# Interface mutations in a nanobody designed against an ASCH domain-containing protein

Target, an ASCH domain-containing protein: MRHKMKLGSVPFNKIASGTKVIESRLYDEKRQAISIGDEIIFCESDNLNNSFNTIVKDLLRHSSFLELFDSQDTSLFGSTSKDELLAEVRQFYSEEDEHKYGVVGIKVEKMI

Starting nanobody, numbered sequentially rather than by an antibody scheme: QVQLVESGGGLVQAGGSLRLSCAVSGRVSKHRPLGWFRQAPGKEREFVATIRWYGDITLYADSVKGRFTISRDTAKNMVFLQMNSLKIEDTALYYCAVQRDNDPYFNYRDKEDYYWGQGTQVTVSS

Predicted starting complex, target first:
């Protein structure tokens, strides 16, 4: 199965270079369709022609972003600070949606 | 499964005002970005305005900046477009739009990122 997801330039480049291996999202209907071994095409949101393929290595389901970030080395999310990760997700997601859907860490590996 | 219903279009003289409304229902989070697009005869659908639930962050096309104001009622999952100082070139079919999924990153010009309403006609006469 192949899925398409967008990234801002900073996280896009981090996943492309391997300095970030886990992408964090709500476990919404779109993410619920993803299985380990599926492909994800990441597109740069400001330049849709810039893309690369990854394979899903793991799906780390938790009830909250805090629990997800506590479960893994912060560096795997491409950050040096758990507080910065939490502040970032609050810019994108409400606590209401976080409670409704839960969260997923999508561990990926870039395909050659 | 997602329904968008626009209202408030009509005929108005240049220099006048209209307020468009859109109700969003179905399997869609009330926290998704909402927006307005428009399509004049013989032209491609173009971006007008978008609003994110977080921080009242808004973005406008240059052609409407300063004249149009987007707003939302998150509890009711509604979006509004206050259109002031209307010009003849504002004549178009106006579409309400909601982002198709919960992706934190999107391209507001990518038409595939949205669910669309049927549109409401705005006609500006001299």
């Amino acid at each position: 199965m192949r899925h398409k997801m967008k990234l801002g330039s900073v996280p896009f480049n981090k996943i492309a270079s391997g300095t970030k291996v886990i992408e964090s999202r709500l476990y919404d209907e779109k993410r619920q369709a993803i299985s380990i071994g599926d492909e994800i095409i990441f597109c740069e949101s400001d330049n849709l022609n810039n893309s690369f393929n990854t394979i899903v290595k793991d799906l780390l389901r938790h009830s909250s972003f805090l629990e997800l970030f506590d479960s893994q080395d912060t560096s795997l999310f491409g950050s040096t600070s758990k507080d910065e990760l939490l502040a970032e997700v609050r810019q994108f997601y409400s606590e209401e949606d976080e409670h409704k859907y839960g969260v997923v860490g999508i561990k990926v590996e870039k395909m050659i | 499964q997602v329904q968008l219903v626009e209202s408030g279009g009509g005929l108005v003289q240049a220099g006048g005002s209209l307020r468009l409304s859109c109700a969003v229902s179905g399997r869609v989070s009330k926290h998704r970005p909402l927006g307005w697009f428009r399509q004049a005869p013989g032209k491609e659908r173009e971006f007008v305005a978008t609003i994110r639930w977080y921080g009242d962050i808004t973005l406008y096309a240059d052609s409407v900046k300063g004249r149009f104001t987007i707003s939302r009622d998150t509890a009711k999952n509604m979006v509004f477009l206050q259109m002031n100082s209307l010009k003849i070139e504002d004549t178009a079919l106006y579409y309400c739009a909601v982002q198709r999924d919960n992706d934190p990153y999107f391209n507001y010009r990518d038409k595939e990122d949205y669910y669309w309403g049927q549109g409401t006609q705005v006609t500006v006469s001299s």

All structures and binding effects here are computed, not measured.

## Mutant 1

The binder mutations are Tyr54 to Phe, Tyr105 to Arg and Asp113 to Val. Tyr54 touches target Gln91, and Asp113 forms a salt bridge with target Lys6. Tyr105 lies against target Lys6, Leu7, Gly8, Pro11 and Phe92 and hydrogen-bonds to Glu88. Predicted affinity comes out far behind that of the starting design. No reliable pose emerges, but adding positive charge and removing an acid near target Lys6 is plausibly unfavorable.

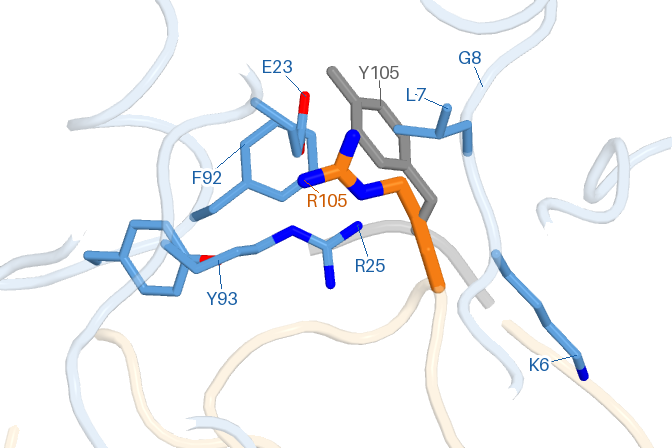
Tyr105 to Arg (old side chain gray, new orange) near target Lys6, Leu7 and Phe92 (blue). Dashes in these pictures mark polar contacts in a single prediction; the text counts only contacts that most of the models share.

## Mutant 2

This mutant changes His31 to Asn, Pro104 to Phe and Asp113 to Tyr. On the target, His31 contacts Ser94 and Glu96, Pro104 rests against Arg25, Phe92 and Tyr93, and Asp113 pairs with Lys6. The expected effect on affinity is strongly detrimental. The new contacts are uncertain, though phenylalanine may be too bulky for proline's site.

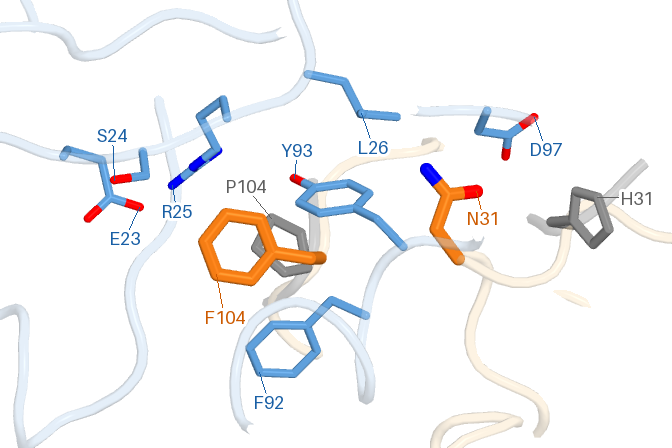
Pro104 to Phe and His31 to Asn, with target Arg25, Phe92, Tyr93 and Asp97.

## Mutant 3

Asp103 to Met is paired with Pro104 to Ser. Asp103 forms salt bridges with target Arg25, Lys30 and Arg31, beside the proline's aromatic contacts. The predicted binding outcome is a large loss. The binder cannot be placed confidently, perhaps because methionine cannot balance the basic cluster and serine loosens CDR3.

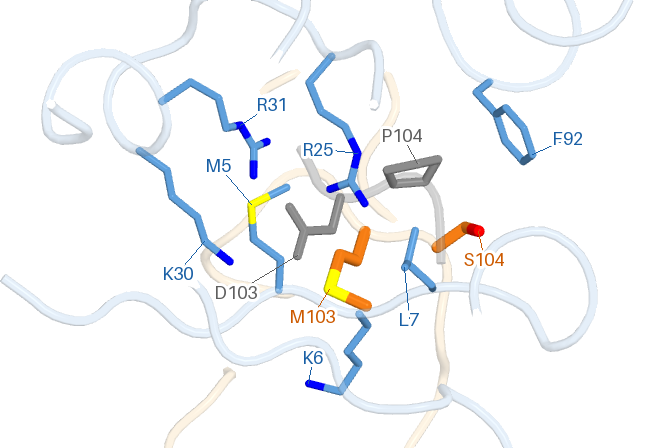
Asp103 to Met and Pro104 to Ser, overlaid on the earlier pose, with target Arg25, Lys30 and Arg31.

## Mutant 4

The mutations are Asn102 to Leu, Asp103 to Asn and Tyr105 to Phe. Asn102 touches target Leu26 and hydrogen-bonds to Asp28, Asp103 engages the basic cluster, and Tyr105 bonds to target Glu88. In the model, the combination seems to strongly disfavor complex formation. No dependable pose results. Since side-chain sizes change little, lost charge and hydrogen bonding are the likelier causes.

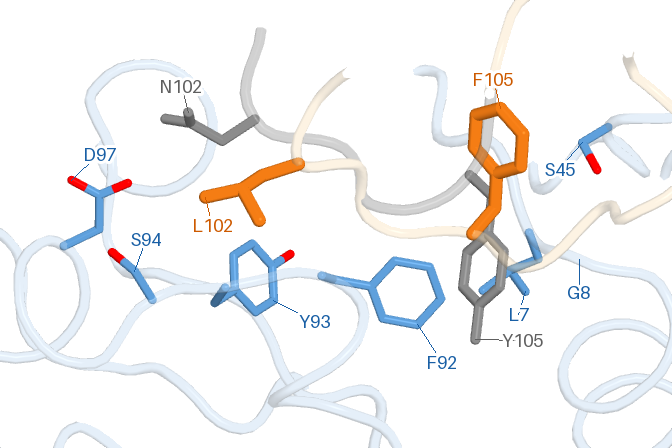
Tyr105 to Phe and Asn102 to Leu, with target Leu7, Gly8, Phe92 and Tyr93.

## Mutant 5

CDR1 receives Ser29 to Asp and His31 to Ser. Ser29 hydrogen-bonds to target Asp97, and His31 to target Ser94. Introducing the pair raises predicted affinity, and both are carried forward.

Asp29 forms a salt bridge with target Lys100 and a hydrogen bond with Tyr101, although it sits near the like-charged Asp97. Ser31 touches target Tyr93 and bonds to Asp97 and the Ser94 backbone. Binder Arg52 also gains contact with target Phe92, while Tyr54 loosens from Gln91. The richer polar network probably outweighs the repulsion, but neither mutation is isolated.

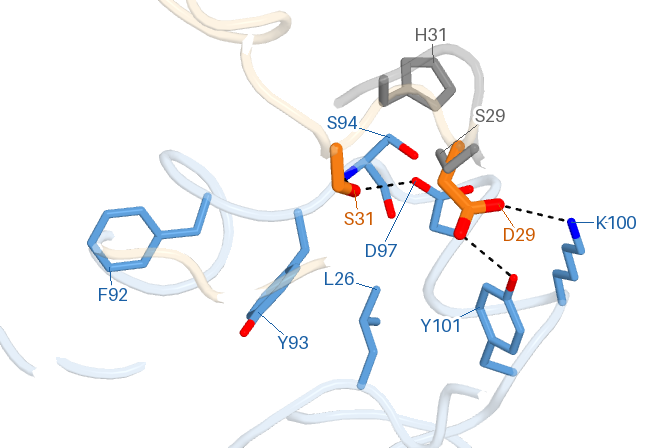
His31 to Ser and Ser29 to Asp, with target Ser94, Asp97, Lys100 and Tyr101.

## Mutant 6

Asp101 to Leu replaces a salt-bridge partner of target Lys30, and Tyr105 to Pro replaces the ring beside target Leu7 and Phe92. Set against the best design so far, computed affinity comes out far behind. The pose is unresolved; the lost charge and proline's backbone constraint could both contribute.

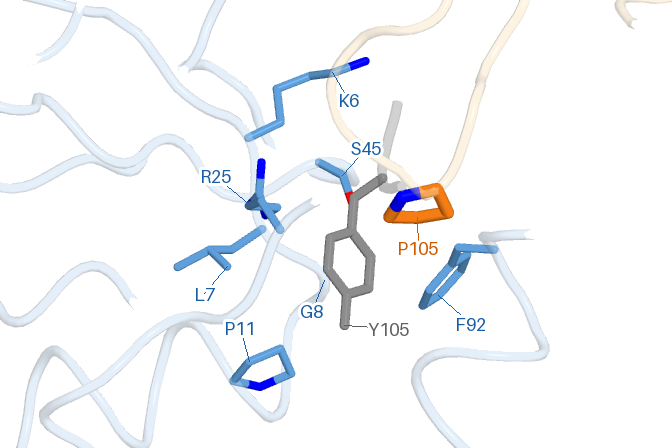
Tyr105 to Pro, with target Lys6, Leu7, Pro11 and Phe92.

## Mutant 7

Binder Lys30 to Ser accompanies Tyr54 to Phe and Tyr114 to Phe. The lysine pairs with target Glu96, Tyr54 grazes target Arg90 and Gln91, and Tyr114 has no lasting contact. The predicted effect on affinity is beneficial, and all three are kept.

Ser30 hydrogen-bonds to target Ser94 and Glu96 and retains a backbone bond to Asp97. Neither phenylalanine adds contacts, and binder Arg52 leaves target Phe92. A short polar side chain may suit this surface, though the gain belongs to the set.

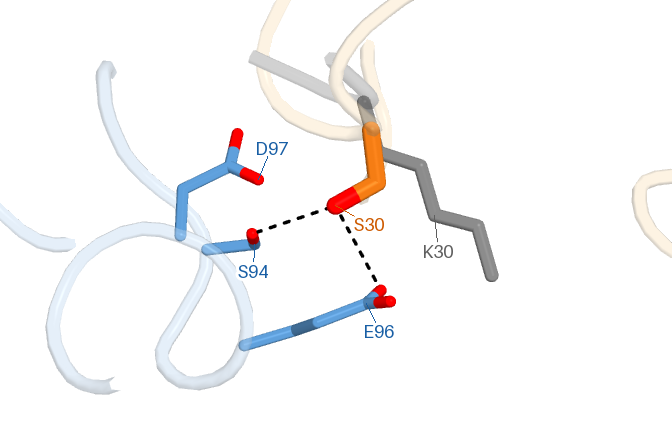
Binder Lys30 to Ser, with target Ser94, Glu96 and Asp97.

## Mutant 8

Asp103 to Leu and Tyr105 to Ala alter the residues facing the target's basic cluster and its Lys6 to Gly8 segment, respectively. Compared with the best design so far, the modelled binding outcome is a large loss. No trustworthy pose is found, possibly because leucine cannot replace the salt bridges and alanine offers little packing surface.

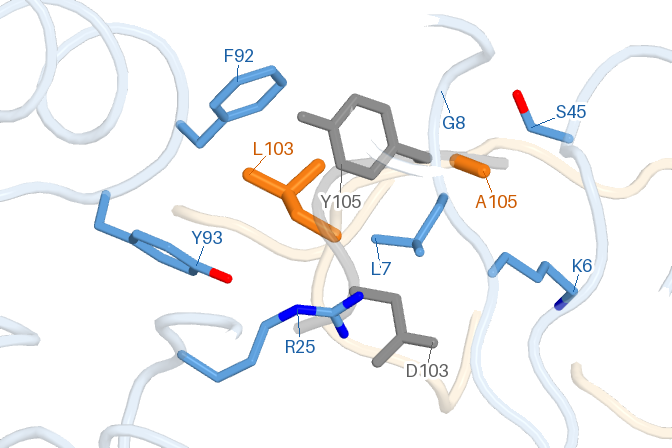
Tyr105 to Ala and Asp103 to Leu, with target Lys6, Arg25 and Phe92.

## Mutant 9

Val28 to Ile and Gly55 to Asn change two binder positions without persistent target contacts. Together they are predicted to favor complex formation, and both are retained. Ile28 stays out of contact, whereas Asn55 hydrogen-bonds to the backbone of target Gln91. Its amide may help anchor CDR2 in a way glycine cannot.

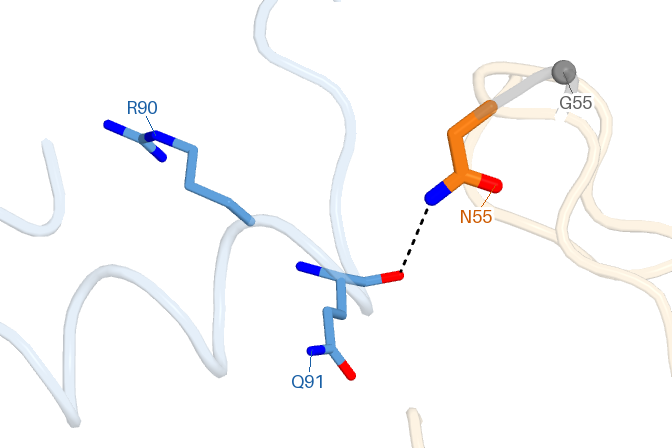
Gly55 to Asn, with target Arg90 and Gln91.

## Mutant 10

The mutations are Ser31 to Arg, Pro104 to Trp and Tyr105 to Leu. Ser31 bonds to target Ser94 and Asp97, while Pro104 and Tyr105 both touch target Phe92. Introducing them sharply lowers predicted affinity. The complex has no well-defined pose, but crowding is plausible where large side chains replace serine and proline.

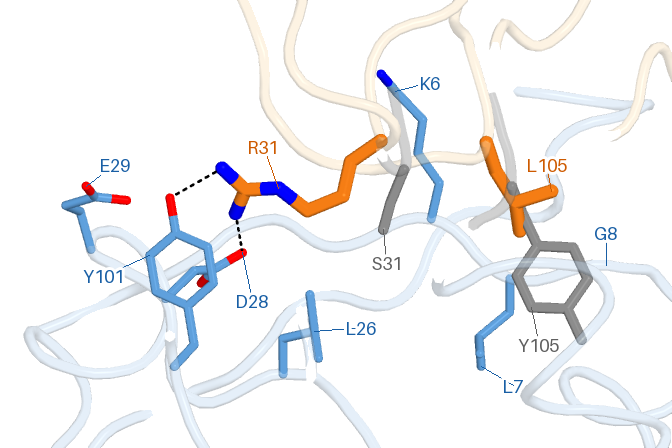
Tyr105 to Leu and Ser31 to Arg, with target Lys6, Leu7, Asp28 and Glu29.

## Mutant 11

Ser30 to Lys and Asn55 to Lys replace side chains that hydrogen-bond to the target, the first to Ser94 and Glu96 and the second to the Gln91 backbone. Expected affinity comes out about even, and neither is adopted. Those bonds disappear, although binder Lys30 keeps the backbone bond to target Asp97 and Lys55 brushes Arg90. The lost bonds therefore appear dispensable here.

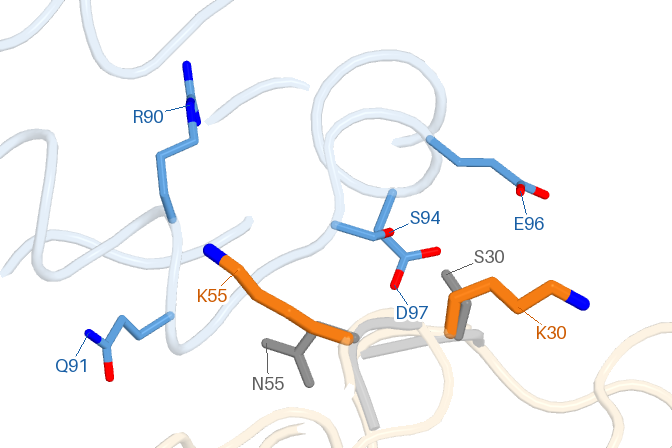
Ser30 to Lys and Asn55 to Lys, with target Arg90, Gln91, Glu96 and Asp97.

## Mutant 12

This mutant combines Phe54 to Leu, Phe106 to Lys and Asp110 to Tyr. On the target, Phe54 now lies against Phe92, Tyr93 and Ser94, Phe106 grazes Lys6 and Ser45, and Asp110 pairs with Lys6. The computed effect on affinity is strongly detrimental.

Leu54 reaches only target Ser94, Lys106 stays peripheral, and Tyr110 touches target Leu48 with no salt bridge. Reduced aromatic packing and poorer charge matching around target Lys6 are both likely costs.

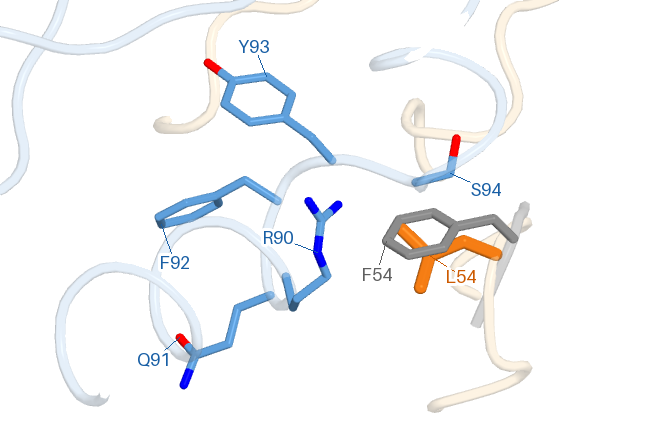
Phe54 to Leu, with target Phe92, Tyr93 and Ser94.

## Mutant 13

Asp29 to Ser is combined with Asn102 to Phe. Asp29 engages target Lys100 and Tyr101, and Asn102 bonds to target Asp28. The predicted binding outcome is a loss. Ser29 bonds to target Asp97, while Phe102 spreads over target Leu26, Asp28, Asp97 and Tyr101. The broader packing apparently fails to repay the lost polar interactions.

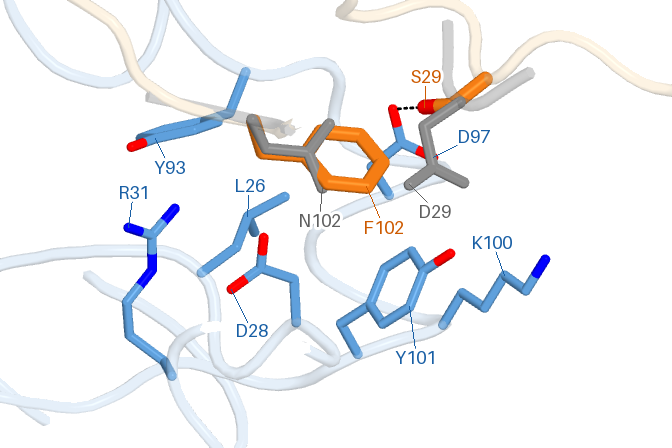
Asn102 to Phe and Asp29 to Ser, with target Asp28, Asp97, Lys100 and Tyr101.

## Mutant 14

The mutations are Tyr105 to Ile and Phe106 to Ser. Tyr105 contacts target Lys6, Leu7, Gly8, Glu88 and Phe92, while Phe106 skims Lys6 and Ser45. Modelled complex formation seems essentially unaffected, and the pair is not kept.

Ile105 touches only target Lys6, and Ser106 has no stable partner. Some contacts elsewhere lapse, but binder Arg52 and Asp103 gain bonds to the target backbone at Gln91 and Lys6. These may compensate, suggesting that the tyrosine is replaceable in some settings.

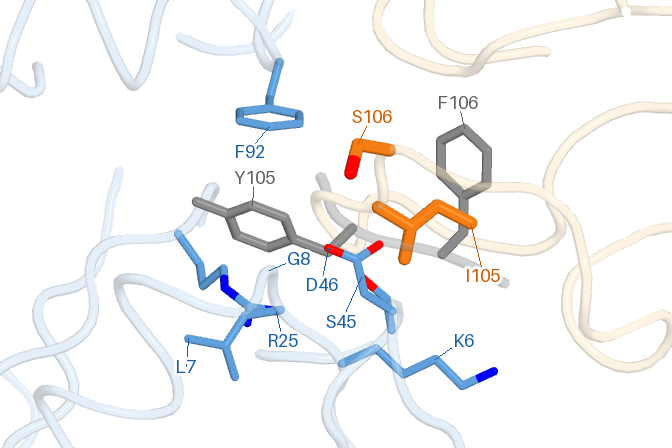
Tyr105 to Ile and Phe106 to Ser, with target Lys6, Ser45 and Phe92.

## Mutant 15

Trp53 to Leu, Asp56 to Gly and Arg100 to Lys affect binder residues with no consistent target contact in the best design so far. Introducing them raises predicted affinity, and all are carried forward. The new residues also stay out of contact. Binder Arg52 regains target Phe92 and Asp29 approaches the like-charged target Glu29, but the contacts do not clearly explain the gain.

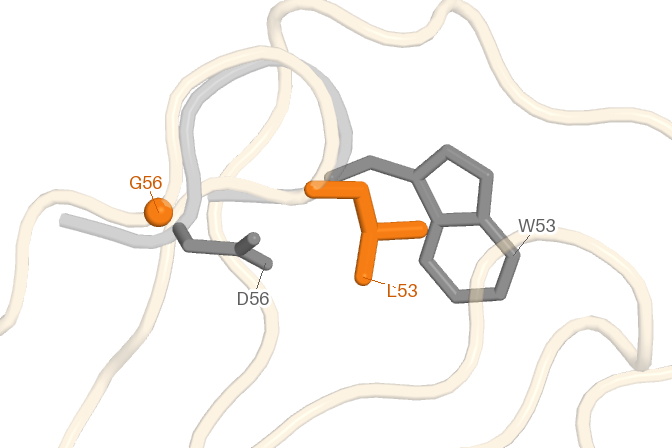
Trp53 to Leu and Asp56 to Gly, with no target residue near enough to draw.

## Mutant 16

Ile57 to Val shortens a side chain touching target Gln91, and Tyr105 to Ser replaces the ring against target Leu7, Pro11 and Phe92. Predicted affinity comes out behind that of the best design so far. Val57 loses contact, while Ser105 hydrogen-bonds to target Ser45 and the Gly8 backbone. Diminished packing at either site could be responsible.

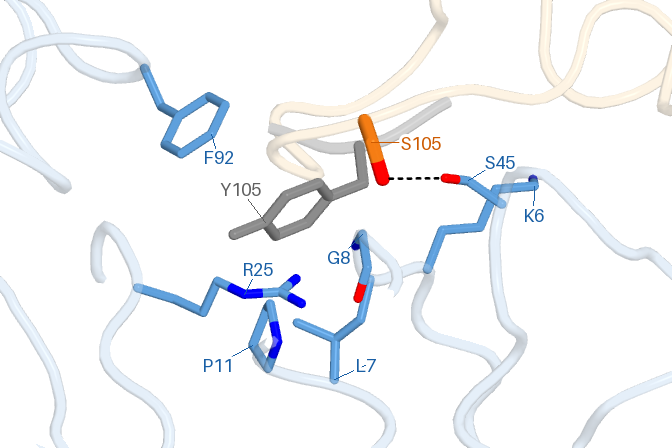
Tyr105 to Ser, with target Gly8, Pro11, Ser45 and Phe92.

## Mutant 17

The mutations are Asn102 to Arg and Pro104 to Glu. Asn102 contacts target Leu26 and Asp28, and Pro104 sits against target Arg25, Phe92 and Tyr93. The expected effect on affinity is strongly detrimental.

Arg102 forms salt bridges with target Asp28 and Glu29, but Glu104 scarcely reaches Phe92, and binder Asp103 loses its bridge to target Lys30. The new ion pairs probably cannot offset the disturbed fit of CDR3.

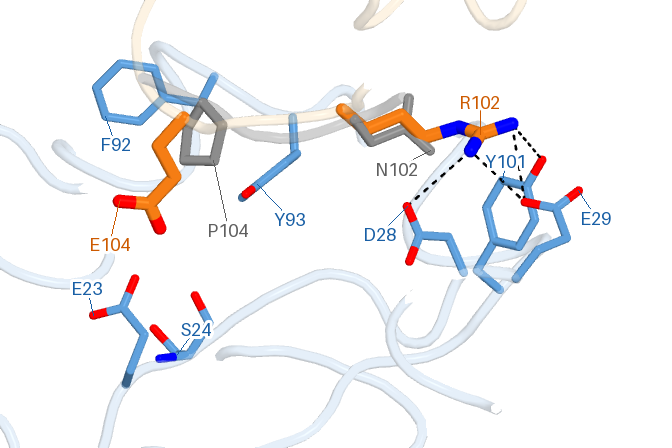
Asn102 to Arg and Pro104 to Glu, with target Asp28, Glu29, Phe92 and Tyr93.

## Final design and target preferences

The best design overall is mutant 15, which includes the mutations of mutants 5, 7 and 9 and is predicted to bind far better than the starting nanobody.

Final sequence: QVQLVESGGGLVQAGGSLRLSCAVSGRIDSSRPLGWFRQAPGKEREFVATIRLFNGITLYADSVKGRFTISRDTAKNMVFLQMNSLKIEDTALYYCAVQKDNDPYFNYRDKEDFYWGQGTQVTVSS

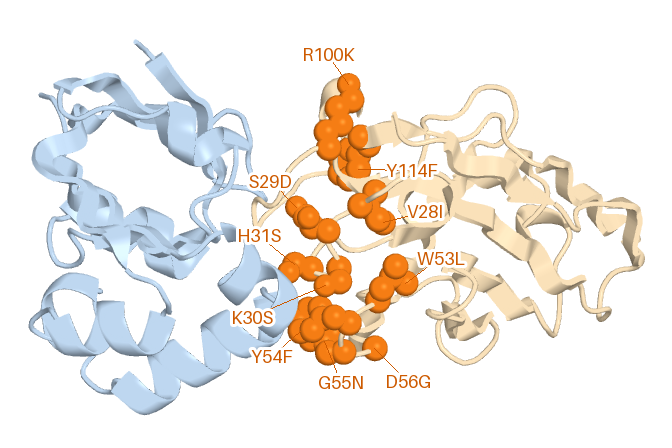
The final complex, with the target pale blue, the binder pale orange and mutated side chains as orange spheres.

The predictions favor an acidic CDR3, with Asp101 and Asp103 at the cluster of target Arg25, Lys30 and Arg31, and Asp110 and Asp113 at target Lys6. They also favor polar Asn102 beside target Asp28, compact Pro104 against target Phe92 and Tyr93, and a packing residue at binder position 105. Tyrosine fills that role, and isoleucine is tolerated alongside Ser106.

In CDR1, the preferred set is short and polar: Asp29 toward target Lys100 and Tyr101, with Ser30 and Ser31 along target Ser94 to Asp97. In CDR2, it is aromatic Phe54 against target Phe92 and Tyr93, with Ile57 on target Gln91. Binder positions 30 and 55 appear more permissive.

The predictions argue against removing CDR3 acids, replacing Pro104, or placing bulky side chains at binder positions 31 and 102. Every mutant combines mutations, so these preferences for single positions remain inferences.